# Computed mutations in a minibinder against the regulator of nucleoside diphosphate kinase

The surface studied here holds the target's only tryptophan, a broad aromatic side chain set among greasy strand residues, with acidic residues close by. The target is the regulator of nucleoside diphosphate kinase from Gammaproteobacteria, and the sequence shown may be one domain of it. The binder is an 83-residue minibinder. All structures and all binding outcomes below were predicted in silico; none was measured.

Target: MPPNIITMNSTVKFCLESSAEQFTLTLVYPKDMDSSSSKISILAPVGSALIGLSVGDVIEWPGPGAHVVRVRIDEIVYQPERSGEYHR

Starting binder: SNGEAEFAALFGVPENPAETYAEIARINFRKILRDNRRDLRRPRRYIRLEEEIAKELPADVQRAAERALREMRRRLREVEREQ

Structure prediction before any mutation:
Amino acid sequence: MPPNIITMNSTVKFCLESSAEQFTLTLVYPKDMDSSSSKISILAPVGSALIGLSVGDVIEWPGPGAHVVRVRIDEIVYQPERSGEYHR
Amino acid sequence: SNGEAEFAALFGVPENPAETYAEIARINFRKILRDNRRDLRRPRRYIRLEEEIAKELPADVQRAAERALREMRRRLREVEREQ
Repeated sequence: MPPNIITMNSTVKFCLESSAEQFTLTLVYPKDMDSSSSKISILAPVGSALIGLSVGDVIEWPGPGAHVVRVRIDEIVYQPERSGEYHR
Repeated sequence: SNGEAEFAALFGVPENPAETYAEIARINFRKILRDNRRDLRRPRRYIRLEEEIAKELPADVQRAAERALREMRRRLREVEREQ
């Protein structure tokens, strides 16, 4: 099966390579942000970096002090763009 | 949002969100294109996805994204020509 990609409103599990700590976030447009810590805006660097990636992809960003922050996509938990509304 | 602030500390807060969005898109596309030289379905899908997202973003971000998209399309055509 072709790999799924992260799209708007996807819920994604990913981890920091340095700590193996896993995060679960839902990628949203700015208008859909709320006070929960589970959402990230598409305009935030982490949010914009996630879009279009697949499970197993690694993202690298410059972090503080010229360090590179590496993030690996572990799972795409929910993909509303793949909702199954079709003929029944 | 404590989780959002913690991530901002790890990745920095952009001074120019429109330029940052476009630059990250260029970086991601370059990586996707490099990793998928034999099968361009993913690079093409990435461009389509960014086109759709840009339509929903503020005008300054949309303009920056369109500049990046033009560059992405140009690079894709170069790779296609090598096929």

The tryptophan is Trp61 of the target. In the starting model, binder Phe11 (helix 1) packed on it and on target Val46, Val69 and Val71. Binder Phe7, also in helix 1, covered target Phe14, Phe23 and Leu25. Helix 2 lay against target Pro45, Ser48 and Ala49, and helix 3 ran along target Ile51 and Gly52. Each step mutated the current template, which was replaced only when a variant was predicted to be better.

## Step 1: F11Q, K31E, R42I

Phe11 sat in the greasy patch around Trp61. Lys31 (helix 2) lay near target Val58, and Arg42 (helix 3) hydrogen-bonded to the backbone of Gly52 and formed a salt bridge with Asp57. With F11Q, K31E and R42I, the complex was predicted to form less readily, so the template stayed. The pose shifted: Gln11 touched only target Ile40, Glu31 and Ile42 held nothing steadily, and binder Leu10 moved onto Val46, Trp61 and Val69. A polar Gln probably suited the greasy patch poorly, though the three mutations were not separated.

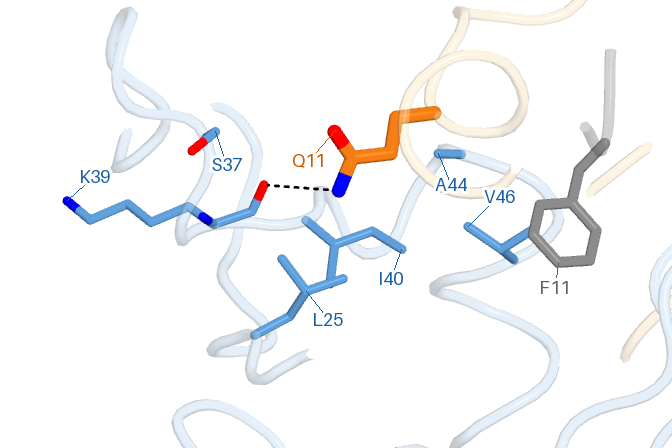
Close-up of F11Q, with the old side chain in gray, the new one in orange and target residues including Leu25, Ile40 and Val46 in blue; the old binder is laid onto the new pose. Dashes in these pictures mark polar contacts in a single prediction; a bond that most other predictions lack is treated as absent in the text.

## Step 2: R45K, I53L, P58V

Arg45 and Ile53 are in helix 3, where they packed on target Ile5 and on Met8 and Ile51, respectively. Pro58, in the following loop, lay near target Leu43. The binder with R45K, I53L and P58V was predicted to be a much weaker hit than the template, which was kept. The model could not place the variant reliably, so there were no new contacts to read. The old contacts do not explain so large a loss from such modest changes.

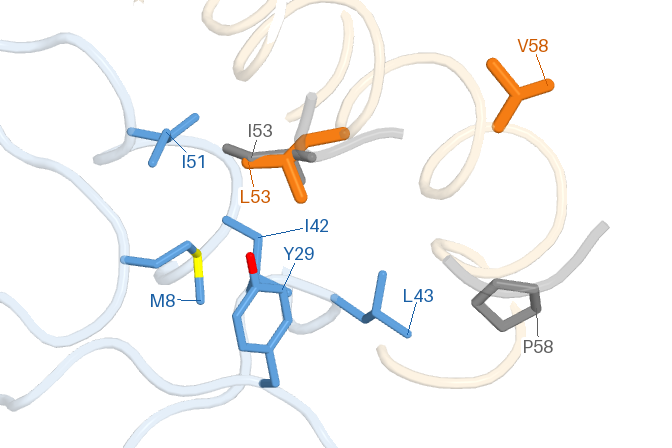
Close-up of I53L and P58V, with target residues Met8, Tyr29, Ile42, Leu43 and Ile51.

## Step 3: F7K, A8E

Both positions are in helix 1. Phe7 packed on target Phe14, Phe23 and Leu25, while Ala8 had no steady contact. In silico, F7K with A8E should raise affinity for the target, and the pair entered the template. Lys7 formed a salt bridge with target Glu21 and still packed on Phe23; Glu8 touched nothing steadily. As the pose shifted, binder Glu6 hydrogen-bonded to Ser18, and Leu10 gained a backbone-to-backbone hydrogen bond with Val46. Phe11 left Trp61 and Val69. The opposite charges of Lys7 and Glu21 likely helped, but the share due to A8E is unknown.

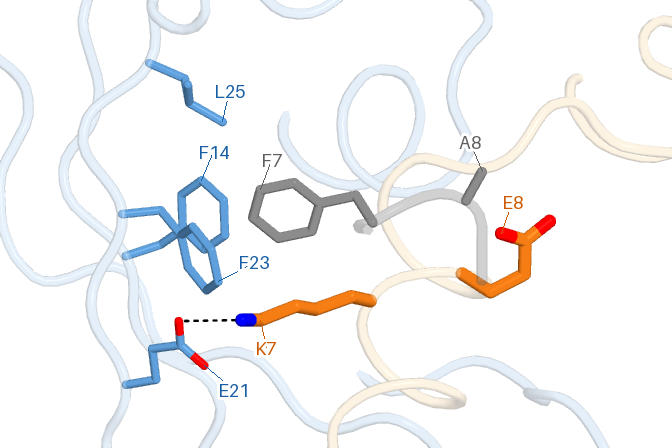
Close-up of F7K and A8E, with target residues Phe14, Glu21, Phe23 and Leu25.

## Step 4: E6F, E52R, I53V

Glu6 (helix 1) packed on target Leu16 and hydrogen-bonded to Ser18. In helix 3, Glu52 lay near target Tyr29, and Ile53 packed on Met8 and Ile51. The model predicted that E6F, E52R and I53V together strengthen the interface, and all three were carried forward. Phe6 packed on target Pro64 and Val69, Arg52 formed a salt bridge with Glu81, and Val53 kept both of its predecessor's contacts. Binder Phe11 also reached Leu16. The greasy match between Phe6 and its new neighbors may have contributed, but no single mutation was isolated.

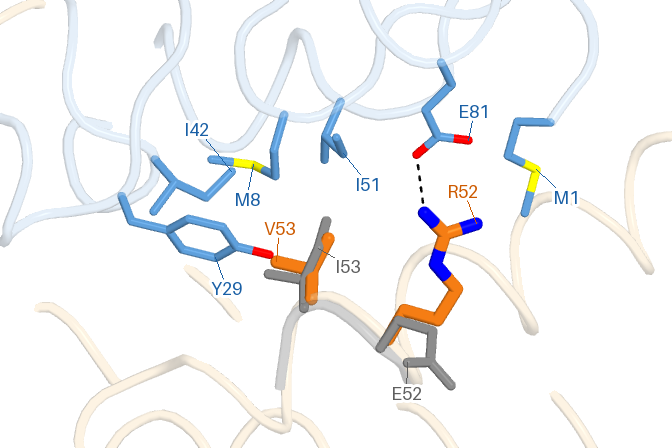
Close-up of I53V and E52R, with target residues Met1, Met8, Tyr29, Ile42, Ile51 and Glu81.

## Step 5: F6A, K7I, L49I

Phe6 covered target Pro64 and Val69, and Lys7 held its salt bridge with Glu21. Leu49 (helix 3) packed on target Met1 and Ile51. If the binder underwent F6A, K7I and L49I, its complex was predicted to form less readily, and the template stood. Ala6 came near only Phe23. Ile7 packed on Phe14, Leu16, Phe23 and Val46 but could not pair with Glu21, and Ile49 kept only Ile51. The pose shifted, and Leu10 lost its backbone hydrogen bond with Val46. The lost charge pair is one plausible reason among several.

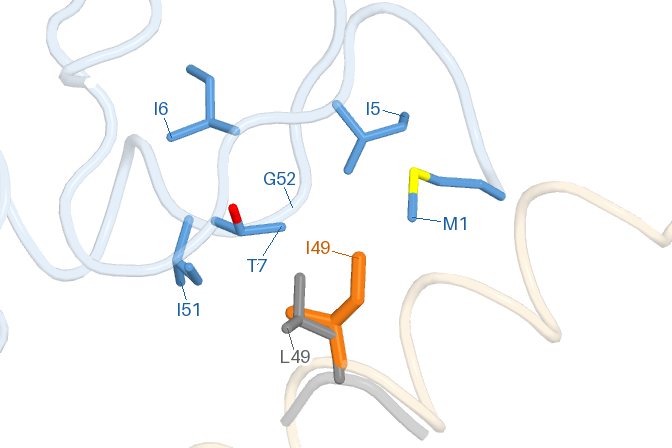
Close-up of L49I, with target residues Met1, Ile5, Ile6, Thr7, Ile51 and Gly52.

## Step 6: F6E, Y21F, I24K

Phe6 again faced Pro64 and Val69. In helix 2, Tyr21 packed on target Ile42 and Ser48, and Ile24 on Pro45, Ser48, Ala49 and Trp61. The binder with F6E, Y21F and I24K was predicted to be a weaker hit than the template, which did not change. Glu6 hydrogen-bonded to Ser18 and His67, Phe21 kept both contacts of Tyr21, and Lys24 lost only Pro45. Charged side chains in two greasy positions were probably unfavorable, despite the new hydrogen bonds.

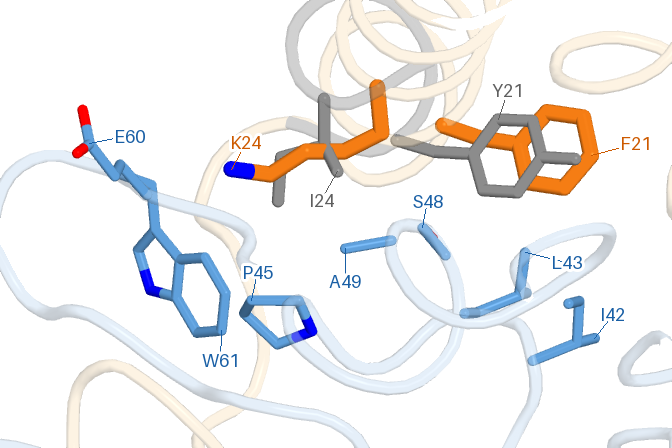
Close-up of I24K and Y21F, with target residues including Ile42, Pro45, Ser48, Ala49 and Trp61.

## Step 7: R45H, R52L, E56A

These three positions lie along helix 3. Arg45 packed on target Pro2, Arg52 paired with Glu81, and Glu56 packed on Tyr29. In silico, R45H, R52L and E56A should not alter affinity appreciably, and the template was retained. His45 and Ala56 kept their predecessors' contacts, while Leu52 gave up the salt bridge and only neared Tyr29. The Arg52–Glu81 pair may therefore have added little, unless another change offset its loss.

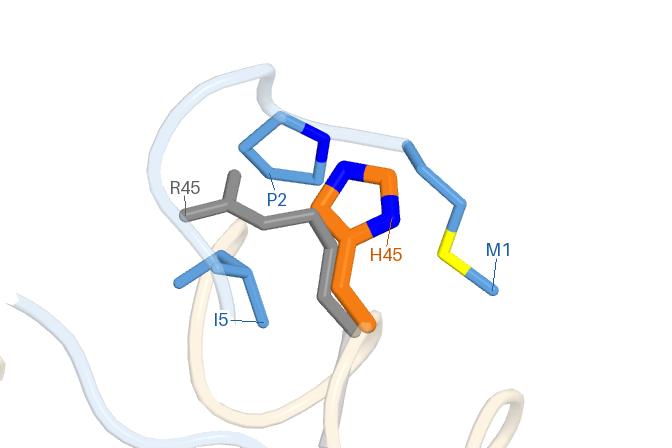
Close-up of R45H, with target residues Met1, Pro2 and Ile5.

## Step 8: N28V, K31L, R42L

Asn28 (helix 2) hydrogen-bonded to the backbone of target Ala49 and packed on Ile59. Lys31, in the same helix, packed on Val58 and Ile59, and Arg42 (helix 3) held Gly52 and Asp57. The model predicted that N28V, K31L and R42L together weaken the interface greatly, so none was adopted. No dependable placement emerged. A Val side chain cannot make the hydrogen bond of Asn28, which may be part of the cause.

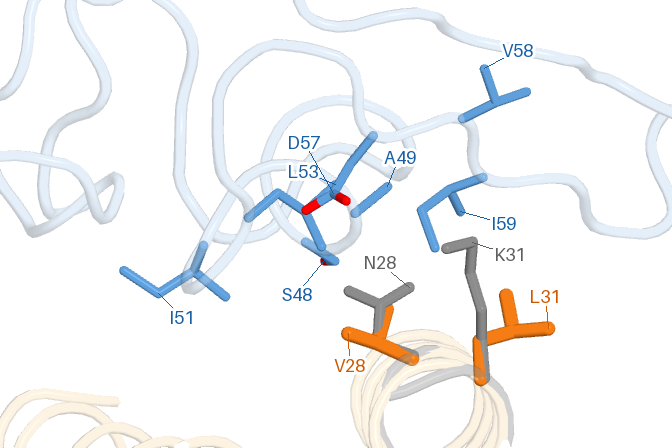
Close-up of N28V and K31L, laid onto the earlier design's pose, with target residues including Ser48, Ala49, Val58 and Ile59.

## Step 9: I24L, E50Q

Ile24 (helix 2) packed on target Pro45, Ser48, Ala49 and Trp61; Glu50 (helix 3) lay close to Ile51. With I24L and E50Q, the complex was predicted to form about as readily, and the template remained in place. Leu24 reproduced every contact of Ile24, and Gln50 stayed near Ile51. Leu and Ile are similar in size and equally greasy, which likely explains the tolerance.

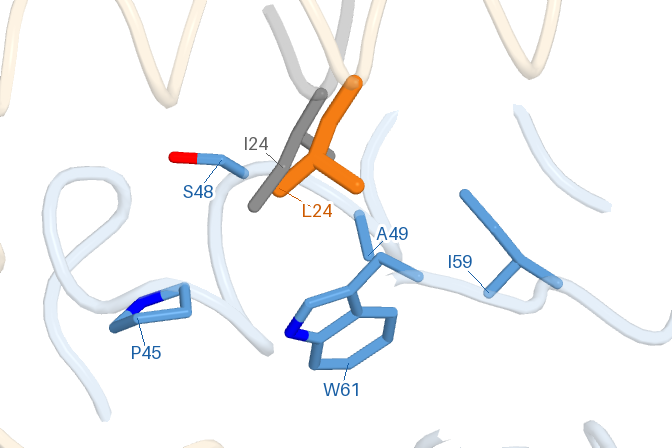
Close-up of I24L, with target residues Pro45, Ser48, Ala49, Ile59 and Trp61.

## Step 10: F11H, L49I, E50D

By now Phe11 (helix 1) packed on target Phe14, Leu16, Phe23, Leu25, Ile40 and Val46. In helix 3, Leu49 touched Met1 and Ile51, and Glu50 neared Ile51. The binder with F11H, L49I and E50D was predicted to be a far weaker hit than the template, which was kept. The model gave no trustworthy pose. His is smaller and more polar than Phe, a likely handicap among such greasy neighbors, but the other mutations may have contributed.

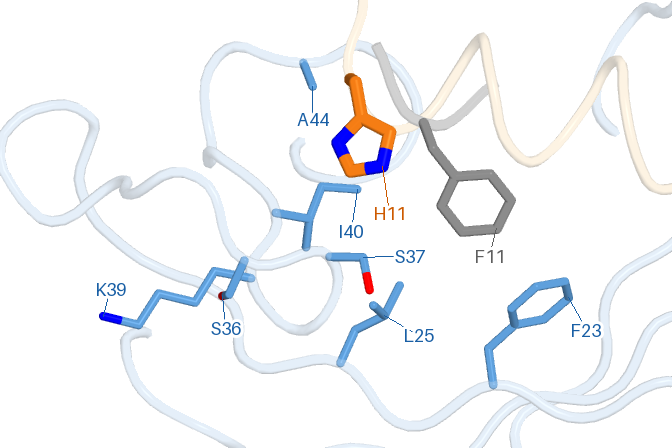
Close-up of F11H, with target residues including Phe23, Leu25, Lys39 and Ile40.

## Step 11: F11Q, L57V

Phe11 filled the same greasy pocket, and Leu57, in the loop after helix 3, packed on target Tyr29. In silico, F11Q with L57V should lower affinity strongly; the template was unchanged. Gln11 held no steady contact, and Val57 turned to Leu43. Binder Phe6 left Pro64 for Phe14, Leu16 and Phe23, and Leu10 lost its backbone hydrogen bond with Val46. Polar Gln was probably a poor substitute for Phe here.

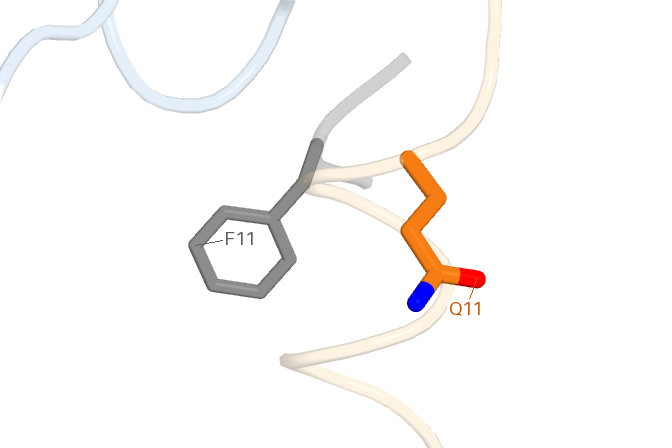
Close-up of F11Q, with the old binder laid onto the new pose and no target residue close enough to be drawn.

## Step 12: Y46F, E56G

Tyr46 and Glu56, both in helix 3, packed on target Gly52 and Tyr29, respectively. The model predicted that Y46F and E56G leave the interface about as strong, so the template was not replaced. Phe46 still packed on Gly52, while Gly56 came only close to Tyr29. The backbone of binder Val53 gained a hydrogen bond to Tyr29. Phe keeps the aromatic ring of Tyr, which probably sufficed at position 46.

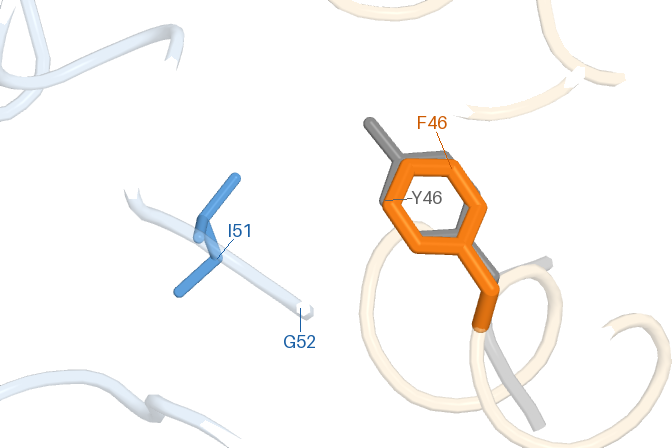
Close-up of Y46F, with target residues Ile51 and Gly52.

## Step 13: F11V, P14E, Y21F

Phe11 occupied its pocket in helix 1, Pro14 (loop) lay near target Leu43, Ala44 and Pro45, and Tyr21 (helix 2) packed on Ile42 and Ser48. With F11V, P14E and Y21F, the complex was predicted to form less readily, and the template persisted. Val11 held nothing steadily, Glu14 neared only Pro45, and Phe21 kept both contacts. Phe6 again moved from Pro64 toward Phe14 and Leu16. Val is greasy but probably too small to replace Phe11.

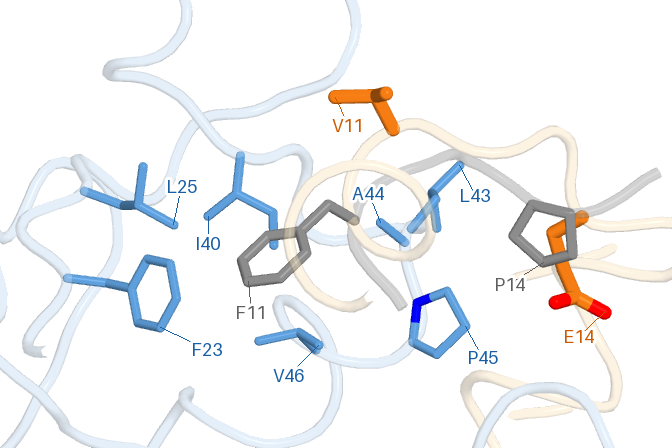
Close-up of F11V and P14E, with target residues including Phe23, Leu25, Leu43, Pro45 and Val46.

## Step 14: I24A, N28L, R52F

In helix 2, Ile24 packed on target Pro45, Ser48, Ala49 and Trp61, and Asn28 hydrogen-bonded to the backbone of Ala49. In helix 3, Arg52 paired with Glu81. The binder with I24A, N28L and R52F was predicted to be a far weaker hit than the template, which stayed. Its position on the target could not be resolved. Leu, like Val, cannot supply the hydrogen bond of Asn28, though the smaller Ala24 may also have mattered.

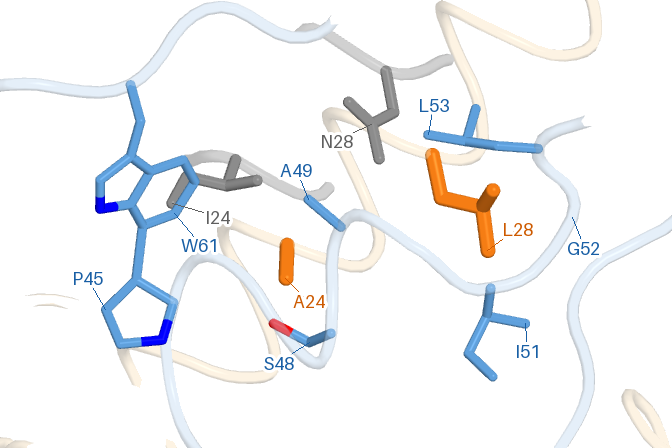
Close-up of N28L and I24A, with target residues including Pro45, Ser48, Ala49, Leu53 and Trp61.

## Step 15: F6L, I24L, R52E

Phe6 (helix 1) packed on target Pro64 and Val69, Ile24 (helix 2) on the surface around Trp61, and Arg52 (helix 3) paired with Glu81. In silico, F6L, I24L and R52E should leave affinity about where it was, and the template held. Leu6 kept Pro64 but not Val69, Leu24 kept all of its predecessor's contacts, and Glu52 only neared Tyr29. Two greasy-for-greasy exchanges were probably mild, and the lost salt bridge again had no evident cost.

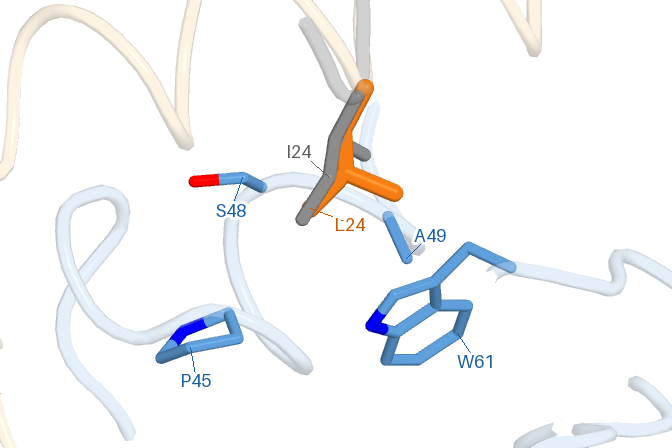
Close-up of I24L, with target residues Pro45, Ser48, Ala49 and Trp61.

## Step 16: K7R, F11H

Both residues are in helix 1: Lys7 was paired with target Glu21, and Phe11 sat in the greasy pocket. The model predicted that K7R and F11H weaken the interface, so neither was taken up. Arg7 preserved the salt bridge, whereas His11 came near only Lys39. Phe6 left Pro64, and Leu10 lost its backbone hydrogen bond with Val46. Since Arg kept the charge pair, His11 is the likelier culprit, though it was not tested alone.

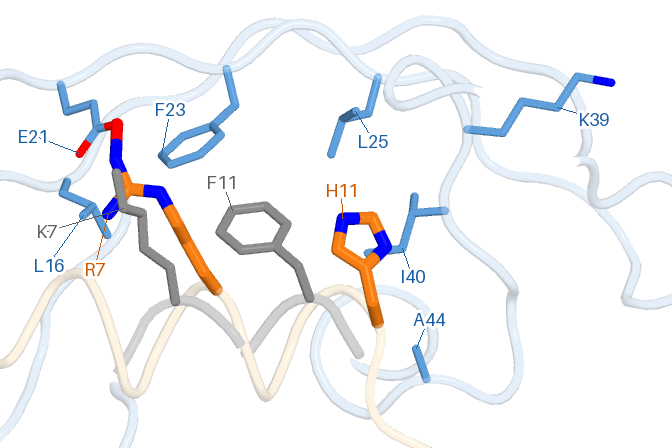
Close-up of F11H and K7R, with target residues including Leu16, Glu21, Phe23, Lys39 and Ile40.

## Step 17: F6M, A9L, R42T

Phe6 and Ala9 (helix 1) both packed on target Pro64, Phe6 also on Val69. Arg42 (helix 3) hydrogen-bonded to the backbone of Gly52 and paired with Asp57. With F6M, A9L and R42T, the complex was predicted to form about as readily, and the template was kept. Met6 and Leu9 both packed on Pro64, while Thr42 only neared Pro2. The greasy side chains at 6 and 9 may have offset the loss of Arg42's polar contacts.

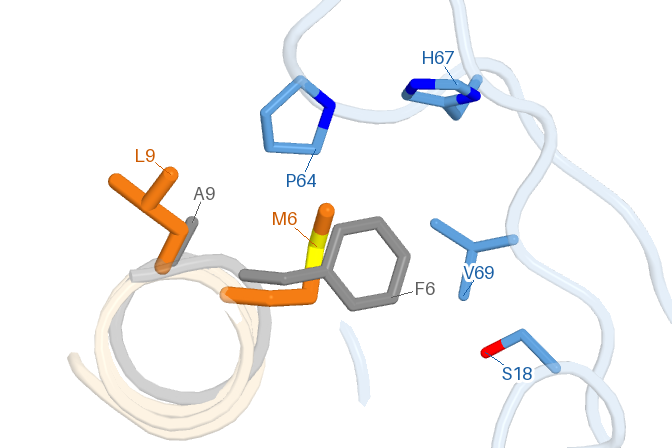
Close-up of F6M and A9L, with target residues Ser18, Pro64, His67 and Val69.

## Step 18: G12Q, V13I, E50D

Gly12 and Val13 form part of the loop after helix 1. Gly12 lay near target Ala44 and Pro45, and Val13 packed on Leu43; Glu50 (helix 3) neared Ile51. The binder with G12Q, V13I and E50D was predicted to be a far weaker hit than the template, which was left as it was. No reliable pose was obtained, and the earlier contacts do not explain the size of the drop. Gln is much bulkier than Gly, which may have disturbed the loop.

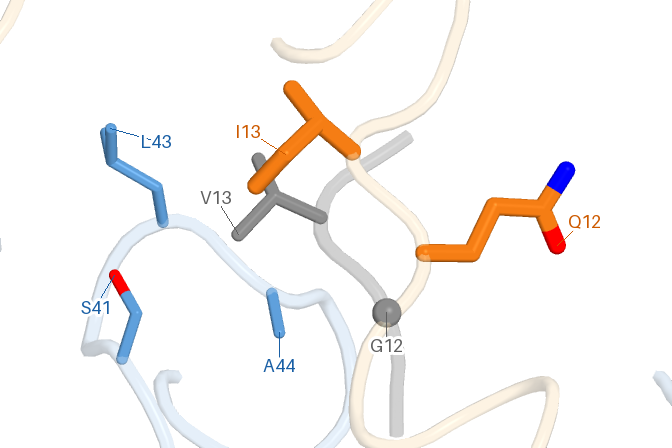
Close-up of V13I and G12Q, with target residues Ser41, Leu43 and Ala44.

## The final design

The best design was the template formed at step 4. It carries E6F, F7K, A8E, E52R and I53V, and it was predicted to be far better than the starting binder.

Final binder: SNGEAFKEALFGVPENPAETYAEIARINFRKILRDNRRDLRRPRRYIRLEERVAKELPADVQRAAERALREMRRRLREVEREQ

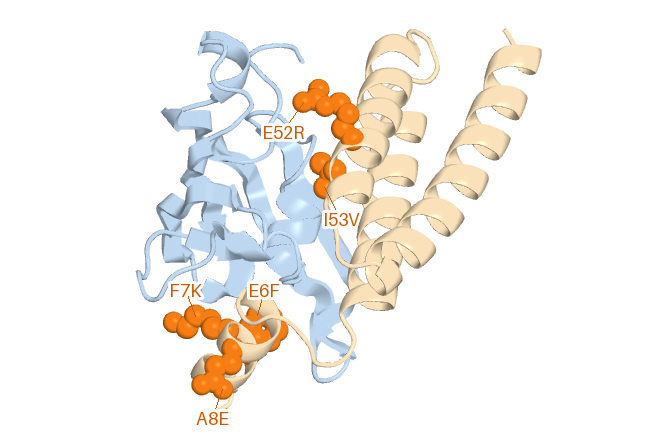
The whole final complex, with the target in pale blue, the binder in pale orange and the side chains that differ from the start as orange spheres.

## What this target wants from a binder

The predictions favor a large, greasy aromatic residue at position 11, facing target Phe14, Leu16, Phe23, Leu25, Ile40 and Val46. Gln, His and Val there all lost the pocket or the pose, and every combination containing them fared worse. Position 6 favors a greasy side chain against Pro64: Leu and Met appeared in comparable variants, Ala and Glu in weaker ones. Position 7 favors a positive charge opposite Glu21, and Arg preserved that pairing.

In helix 2, position 24 favors Ile or Leu beside Trp61 and Ala49; Lys and Ala appeared only in weaker combinations. Asn28 is best kept for its hydrogen bond to the backbone of Ala49, since Val and Leu came only with severe predicted losses, although never alone.

Helix 3 looks more forgiving. Position 52 tolerated Leu and Glu, position 46 accepted Phe, and position 56 accepted Ala and Gly. Arg42 makes attractive polar contacts, yet Thr was tolerated in one combination, so its importance is uncertain. Position 50 accepted Gln, while Asp occurred only in variants predicted to be far worse.

The chief things to avoid are polar or undersized side chains at position 11 and charge at positions 6 and 24. Changes to Gly12, Val13 and Pro58 also call for caution, because they occurred only in combinations with large predicted losses that the contacts leave unexplained.